Side-chain replacements in an antibody Fv modelled against an acyl carrier protein

The target is an acyl carrier protein from Micromonosporaceae, or possibly one domain of it: MSGQADRRAGTDIMARIHAVFDQRRPVGLDTNFFEAGLSSATLAEILTDLGQLGLTCTLIDLYRYPTVRQLTAATRPDSTPATSSPLPWLASG

The starting design is an antibody Fv: VH: QVQLVQSGAEVKKPGSSVKVSCKASGYTFTDYYMNWVRQAPGQGLEWIGQIDPEDGETNYNAKFQGRVTITVDKSTTTAYMELSSLRSEDTAVYFCAGTLTNSVYYILRYWGQGTTVTVSS VL: DIQMTQSPSSLSASVGDRVTITCKASQDISIYLAWYQQKPGKAPKFLIYYADILKWGVPDRFSGSGSGTDFTLTISSLQPEDFATYFCQQGYDDPLTFGQGTKLEIK

A model of the two together, with the target as the first chain:
């Protein structure tokens, strides 16, 4: 049984982004933000904290990349978005 | 409110076994690995192992491999740790502790109250 | 196994003091370090993860720093409730390992 080592964050920036969400509600790297019970007020605070890490993202970006792993990949300098599908405004309150 | 409630104190003789229980409530049981950690008197903390309650997969500290068995009962949201061939150096407080599955960091987020196991002749 | 060595093993301090506790890892563990507080007869409470990220609700007089092998927990102005034992823990590799603890006592 050695699966714990494979669960590490892939990069330092991924760990920092993860902590921004996880401090408010425990989430994994592949947890959908809008299914985790984060309110819109909490998401606004999260966007501010992500800005302090140097991420210039909006609420729409969170809908488009709704997991830590997806959001991290999208913020890398050579990343391109994988989807443009619309998402609901609020998943939960 | 998340709670991990452990079974009561045990006094055991060398060579016997002990089985400690940890009843979880206030969260989705299968979202968290259940870990076991012990603390000998006047000493630090020692990780024993963990179980994924979804499929029952275990990961043990090599120090305890062969003497420890960690199990879960999903219907009662209860985890168990059994330690066999007890010796006096196994005297410790035994804690259960939860770590979020699908996470890459090893934080012991929720802790049980501890179960004192005393091994003496 | 990754060994975690804390110093000091104990210290005495007064309310209002600034204290610093260090933790050394026997190998590079990047930022995968957590800090816990434990009061007598109680389970540990986690305080800090990723070396410097406070758990929600932890007072900001607590801070963490470091990466690689050298880590520090600082309490900027001790309060009566801060007298406890503090443990670091690496989450980099199996088995999870802890420092031996630092007991912080009232002078």

The site spans a helical stretch of the target, including Arg8, Ala15, His18, Ala19, Asp22 and Gln23, and the following loop from Pro26 to Asp30. In the starting model, VL lies along the helix, VH CDR-H3 reaches the loop, and both chains touch the target's N-terminal residues. Every structure here, like every gain, loss or neutral effect, is a computational estimate rather than a measurement. Numbering is sequential along each chain. Binder residues carry VH or VL, and unprefixed residues belong to the target. Each trial is compared with the working design, the best obtained up to that point.

The first trial, VH S103E, replaces a CDR-H3 serine that only grazes Arg7, His18 and Gly28. The modelled interface is plausibly as stable as before, and the replacement is not kept. The binder shifts, and the glutamate rests against Leu29 and forms a salt bridge with Arg69. It also lies near Asp30, whose like charge may cancel the benefit.

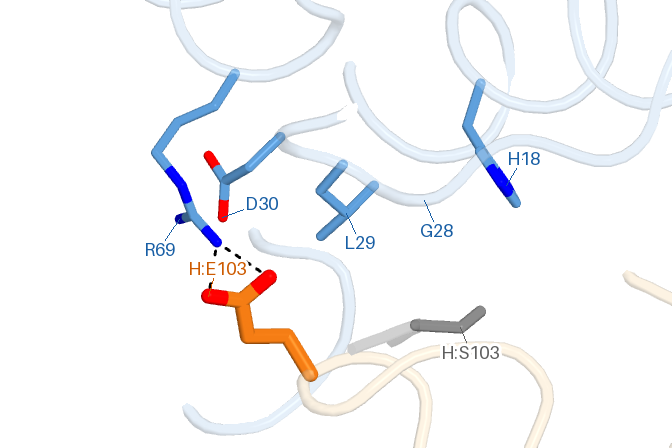
VH S103E, with the old side chain in gray, the new one in orange, and target residues including Leu29, Asp30 and Arg69 in blue. The close-ups each come from a single predicted structure, whose polar contacts are dashed; a bond that most other predictions lack is treated as absent in the text.

VL D52E/L54F alters CDR-L2, where the aspartate forms a salt bridge with Arg16 and the leucine backbone hydrogen-bonds to Gln23. The pair leaves predicted binding about unchanged and is not kept. The variant cannot be placed reliably on the target, so it is unclear whether either interaction survives.

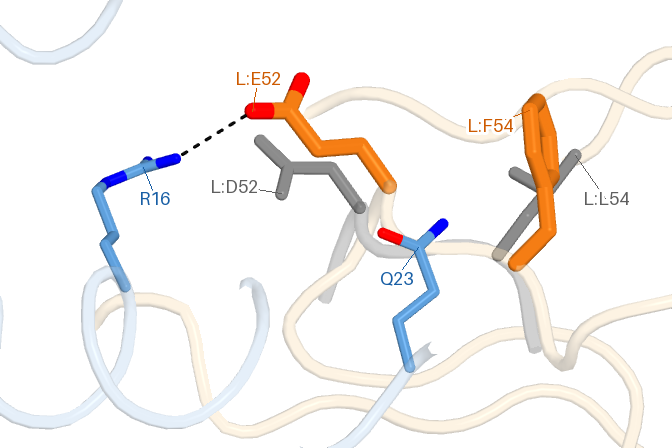
VL D52E/L54F with Arg16 and Gln23.

VH N102D/V104P changes two CDR-H3 residues. The asparagine touches Gly28 and shares a backbone hydrogen bond with Leu29. The valine contacts Arg7, Arg8, Ala9 and Leu29, with backbone hydrogen bonds to the arginines. The prediction is an improvement, and the variant becomes the working design. VH Asp102 keeps Gly28, while VH Pro104 sits against His18 and Leu29. The backbone bonds at both positions disappear, as does a hydrogen bond from VL Tyr92 to Arg8. Proline may stiffen the loop in a shape that suits this surface, although neither replacement is tested alone.

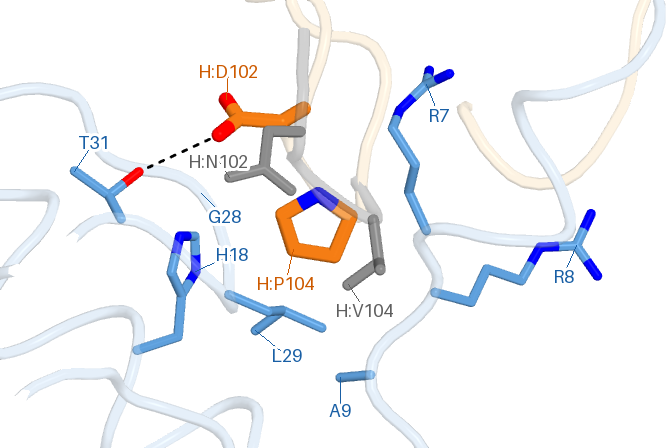
VH N102D/V104P with target residues including Arg7, Arg8, His18, Gly28 and Leu29.

VL I53A shortens a CDR-L2 side chain that lies against Ala19 and Gln23. Predicted engagement with the target remains steady, and the working design stands. Alanine keeps Gln23 but loses Ala19. Elsewhere, VH Asp102 reaches Leu29 and VL Ser30 hydrogen-bonds to Asp12. The bulk of isoleucine appears dispensable here.

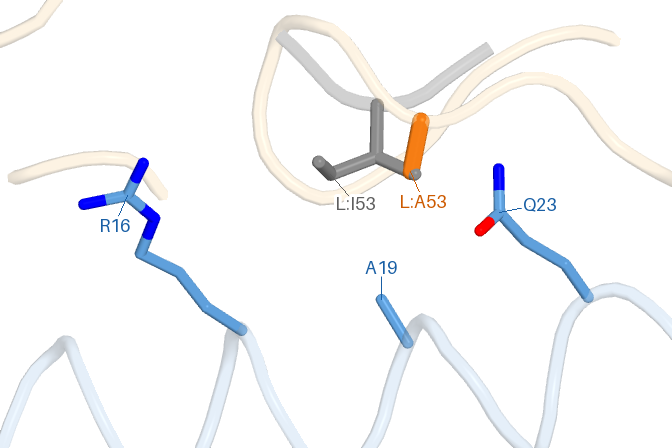
VL I53A with Arg16, Ala19 and Gln23.

VL I53T/W56Q replaces the same isoleucine, along with a tryptophan that only brushes Gln23. The modelled interface is plausibly more stable, and both replacements are carried forward. The threonine contacts Gln23, and the glutamine lies loosely near Gln23 and Arg24. The Leu29 and Asp12 contacts seen with alanine recur, and VH Asp102 gains a salt bridge with Arg69. Polar side chains may suit this polar end of the helix better than hydrophobic ones, but their separate contributions are unknown.

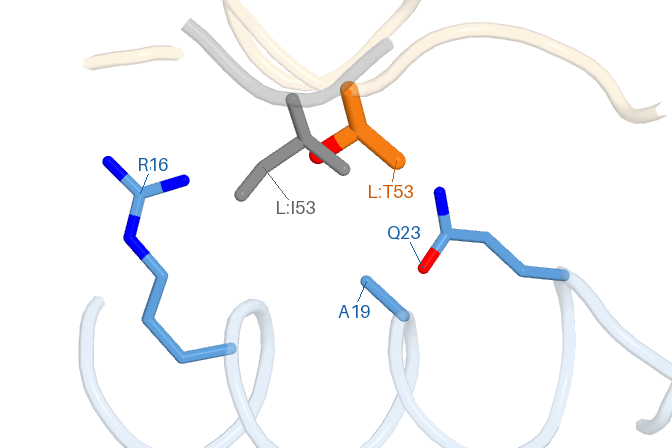
VL I53T with Arg16, Ala19 and Gln23.

VH D102Y/P104Y returns to CDR-H3. The aspartate now lies along Gly28, Leu29 and Asp30, hydrogen-bonds to the backbone of the latter two, and pairs with Arg69 despite the nearby charge of Asp30. The proline contacts Leu29. The pair weakens predicted binding and is dropped. The binder shifts, leaving VH Tyr102 in only faint contact with Leu29, Asp30 and Arg69, and VH Tyr104 with Arg8. The large rings probably cannot reproduce the close fit of the compact residues, and tyrosine offers Arg69 no charge.

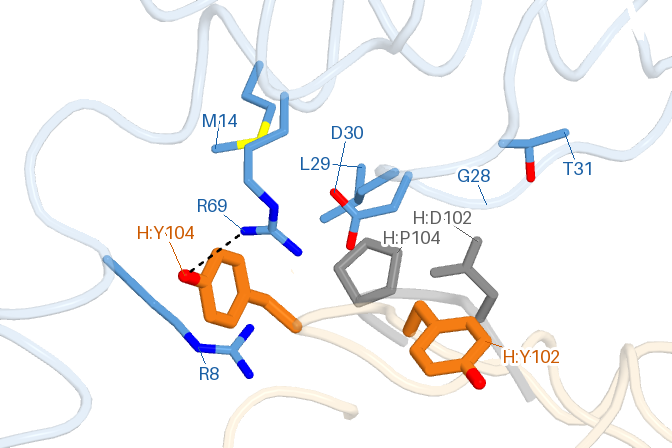
VH D102Y/P104Y with target residues including Arg8, Leu29, Asp30 and Arg69.

VH Y33S/Y106D replaces tyrosines in CDR-H1 and CDR-H3 that touch Arg7 in the starting model but have no lasting contact in the working design. The prediction shows no real change, and the pair is not kept. Neither new residue engages the target, and VH Arg109 loses its contact with Pro26. Both positions appear to have become peripheral.

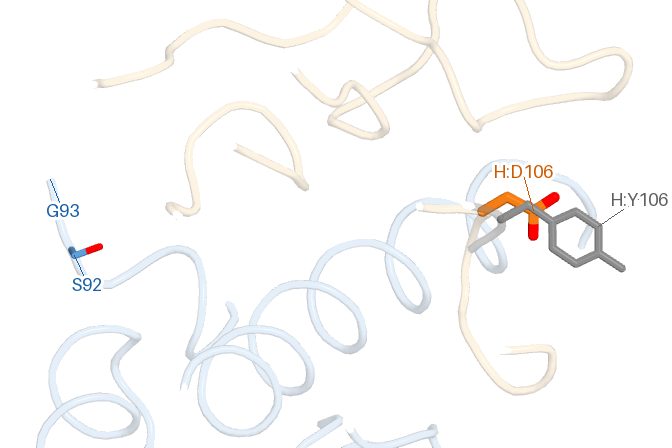
VH Y106D with the target's Ser92 and Gly93.

VH Y105G removes a CDR-H3 side chain that lies against His18 and hydrogen-bonds to Asp22. Predicted engagement intensifies, and the replacement joins the working design. Glycine makes no lasting contact itself, but VH Pro104 now reaches Ala15 and VL Tyr32 hydrogen-bonds to the Thr11 backbone. The contacts of VH Arg109 with Pro26 and the close packing of VL Tyr49 against Asp22 are lost. Removing the ring, or freeing the backbone beside the proline, may let the loop settle better against the helix.

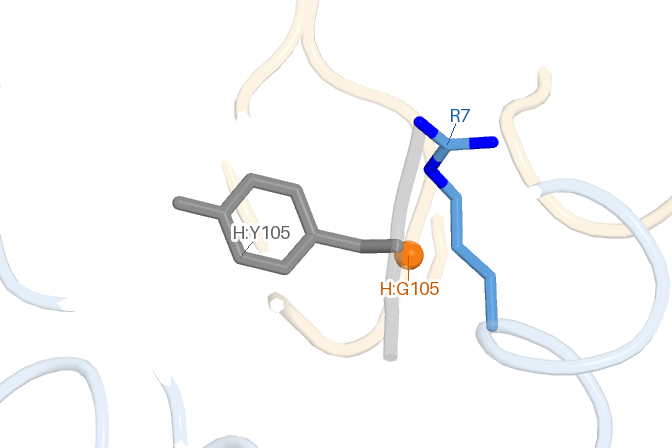
VH Y105G with Arg7, shown with the old binder laid onto the new pose.

VH R109Y with VL Q56W replaces a CDR-H3 arginine that forms a salt bridge with Asp22 and a glutamine at the fringe of Gln23 and Arg24. The modelled interface is plausibly less stable, and the working design stands. The tyrosine hydrogen-bonds to Asp22 and lies against both Asp22 and Pro26, while the tryptophan only skims Gln23. A neutral hydrogen bond may be a poor substitute for the charge pair, though the return of tryptophan could also contribute.

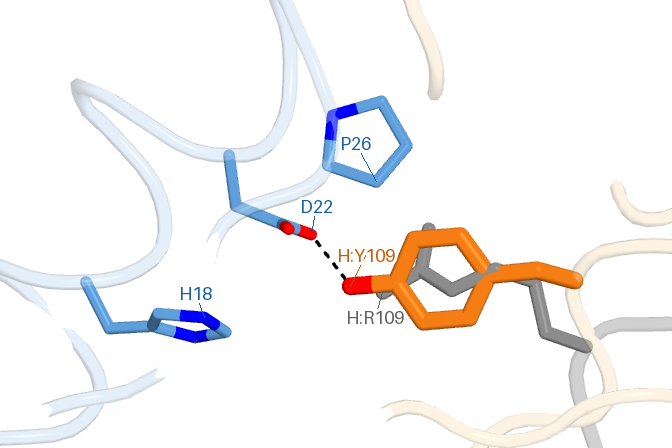
VH R109Y with His18, Asp22 and Pro26.

The next trial combines VH R109Y, again at the partner of Asp22, with VL D94S, at a CDR-L3 aspartate that grazes Gln4. The combination weakens predicted binding and is dropped. The tyrosine makes the same contacts as before, and the serine has no stable partner. The binder shifts, gaining contacts around Asp22, Gln23 and Pro26 but losing others at Thr11, Asp12 and Ala15. Both variants with VH Tyr109 lose ground, which suggests the missing salt bridge as a shared cause.

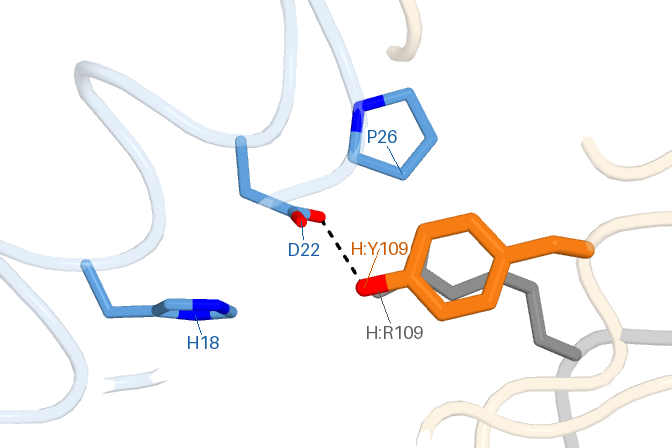
VH R109Y, from the variant that also carries VL D94S, with His18, Asp22 and Pro26.

VL Y92L replaces a CDR-L3 tyrosine that rests against Arg8. The prediction is level with the working design, which stays as it is. Leucine makes only glancing contact with Gln4 and Arg7. Elsewhere, VH Pro104 touches Met14, VL Tyr49 regains its packing against Asp22, and VL Gln56 hydrogen-bonds to the Arg24 backbone. The ring's contact with Arg8 seems either minor or offset by these gains.

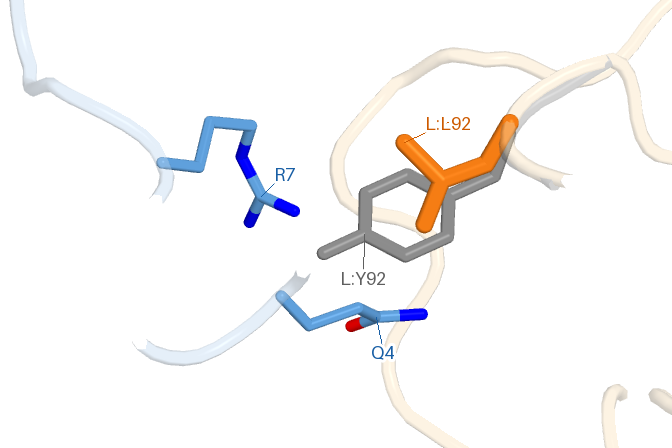
VL Y92L with Gln4 and Arg7, shown with the old binder laid onto the new pose.

VH I107F with VL Y92L repeats that replacement of the tyrosine on Arg8 and enlarges a CDR-H3 residue with no lasting target contact. Predicted engagement intensifies, and both are carried forward. Neither new side chain holds a contact with the target. However, VL Asp28 forms a salt bridge with Arg8, and VL Tyr49 lies against Asp22 and hydrogen-bonds to the Gln23 backbone. Because VL Y92L alone is neutral, the gain appears to require the phenylalanine, alone or in combination. It may act by shaping the loop, but the contacts do not establish this.

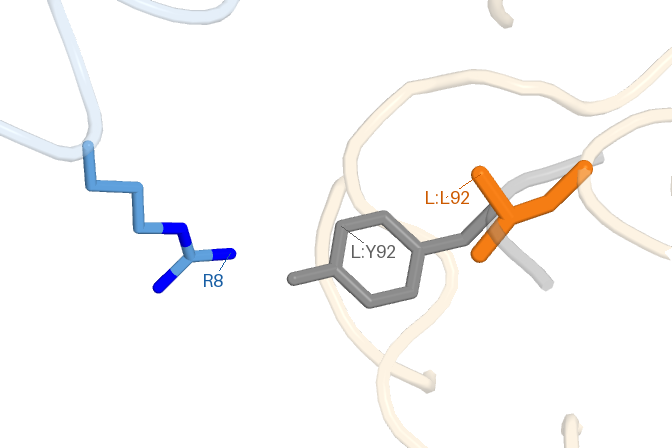
VL Y92L with Arg8.

VH R109L with VL D28R replaces the salt-bridge partners of Asp22 and Arg8, respectively. The modelled interface is plausibly far less stable, and the variant is dropped. The binder adopts a different pose, in which the leucine has no lasting contact and the new arginine only brushes Gln23. Leucine cannot pair with Asp22, and arginine would repel Arg8 in the former pose. These charge pairs probably help orient the Fv, though the loss cannot be divided between them.

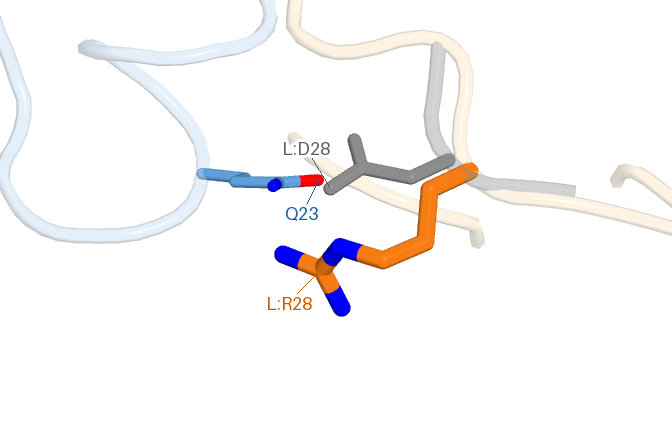
VL D28R with Gln23, shown with the old binder laid onto the new pose.

VL Y50Q replaces a CDR-L2 tyrosine that covers Ala15, His18 and Ala19 and hydrogen-bonds to His18. It greatly weakens predicted binding and is not kept. Glutamine scarcely reaches the two alanines and loses His18, and a new contact between VH Pro104 and His18 does not compensate. The small alanines probably leave a flat patch on the helix that a broad ring fills better than a slender, flexible amide.

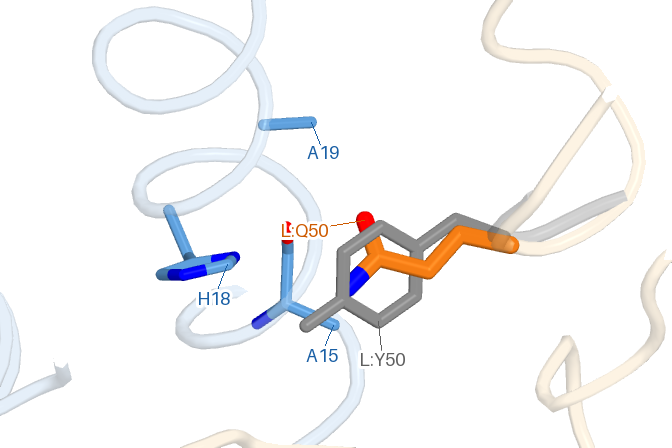
VL Y50Q with Ala15, His18 and Ala19, shown with the old binder laid onto the new pose.

VL Y50R/L54F replaces the same tyrosine, together with the leucine whose backbone hydrogen-bonds to Gln23. The prediction is a large regression, and the working design stands. No reliable placement emerges, so new contacts cannot be described. Loss of the ring is the likely cause, given the glutamine result. The phenylalanine may contribute, since neither variant containing it can be placed with confidence.

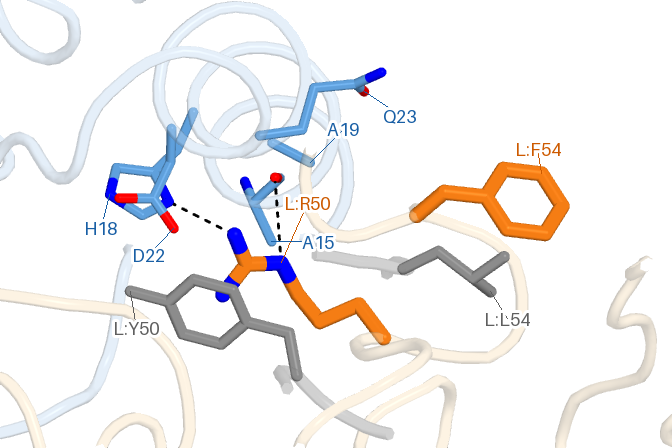
VL Y50R/L54F with Ala15, His18, Ala19, Asp22 and Gln23.

The best design overall carries VH N102D/V104P/Y105G/I107F and VL I53T/W56Q/Y92L. It is predicted to be far better than the start, with moderate confidence in its modelled interface.

Its sequence is: VH: QVQLVQSGAEVKKPGSSVKVSCKASGYTFTDYYMNWVRQAPGQGLEWIGQIDPEDGETNYNAKFQGRVTITVDKSTTTAYMELSSLRSEDTAVYFCAGTLTDSPGYFLRYWGQGTTVTVSS VL: DIQMTQSPSSLSASVGDRVTITCKASQDISIYLAWYQQKPGKAPKFLIYYADTLKQGVPDRFSGSGSGTDFTLTISSLQPEDFATYFCQQGLDDPLTFGQGTKLEIK

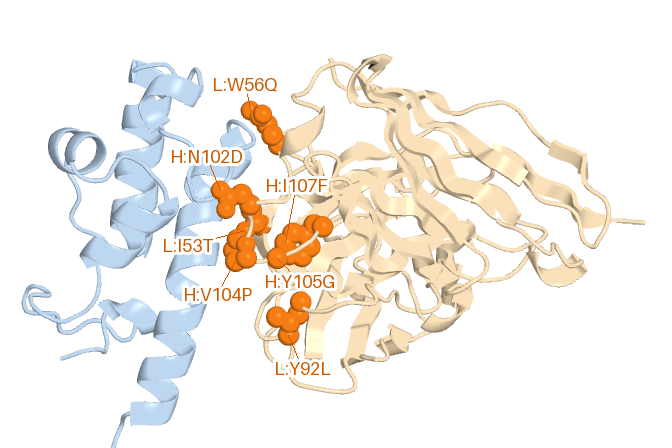
The whole final complex, with the target in pale blue, the binder in pale orange, and side chains that differ from the start as orange spheres.

Against this target, the predictions favor an aromatic ring that covers Ala15, His18 and Ala19 and can hydrogen-bond to the histidine. VL Tyr50 supplies it, and this is the clearest single requirement. They also favor complementary charges: VH Arg109 for Asp22, VL Asp28 for Arg8 and VH Asp102 for Arg69, although each is tested only alongside another replacement. Compact CDR-H3 residues suit the target loop and adjoining helix, with VH Asp102 bonding to the loop backbone, VH Pro104 against Ala15 and Leu29, and glycine at VH 105. VL Tyr49, Thr53 and the Leu54 backbone hold the region around Asp22 and Gln23, where the polar combination of VL Thr53 and Gln56 is preferred. Phenylalanine at VH 107, together with VL Leu92, appears to help indirectly. The predictions disfavor giving up the ring at VL 50, neutralizing or reversing the salt-bridge partners, and placing bulky aromatics together at VH 102 and 104.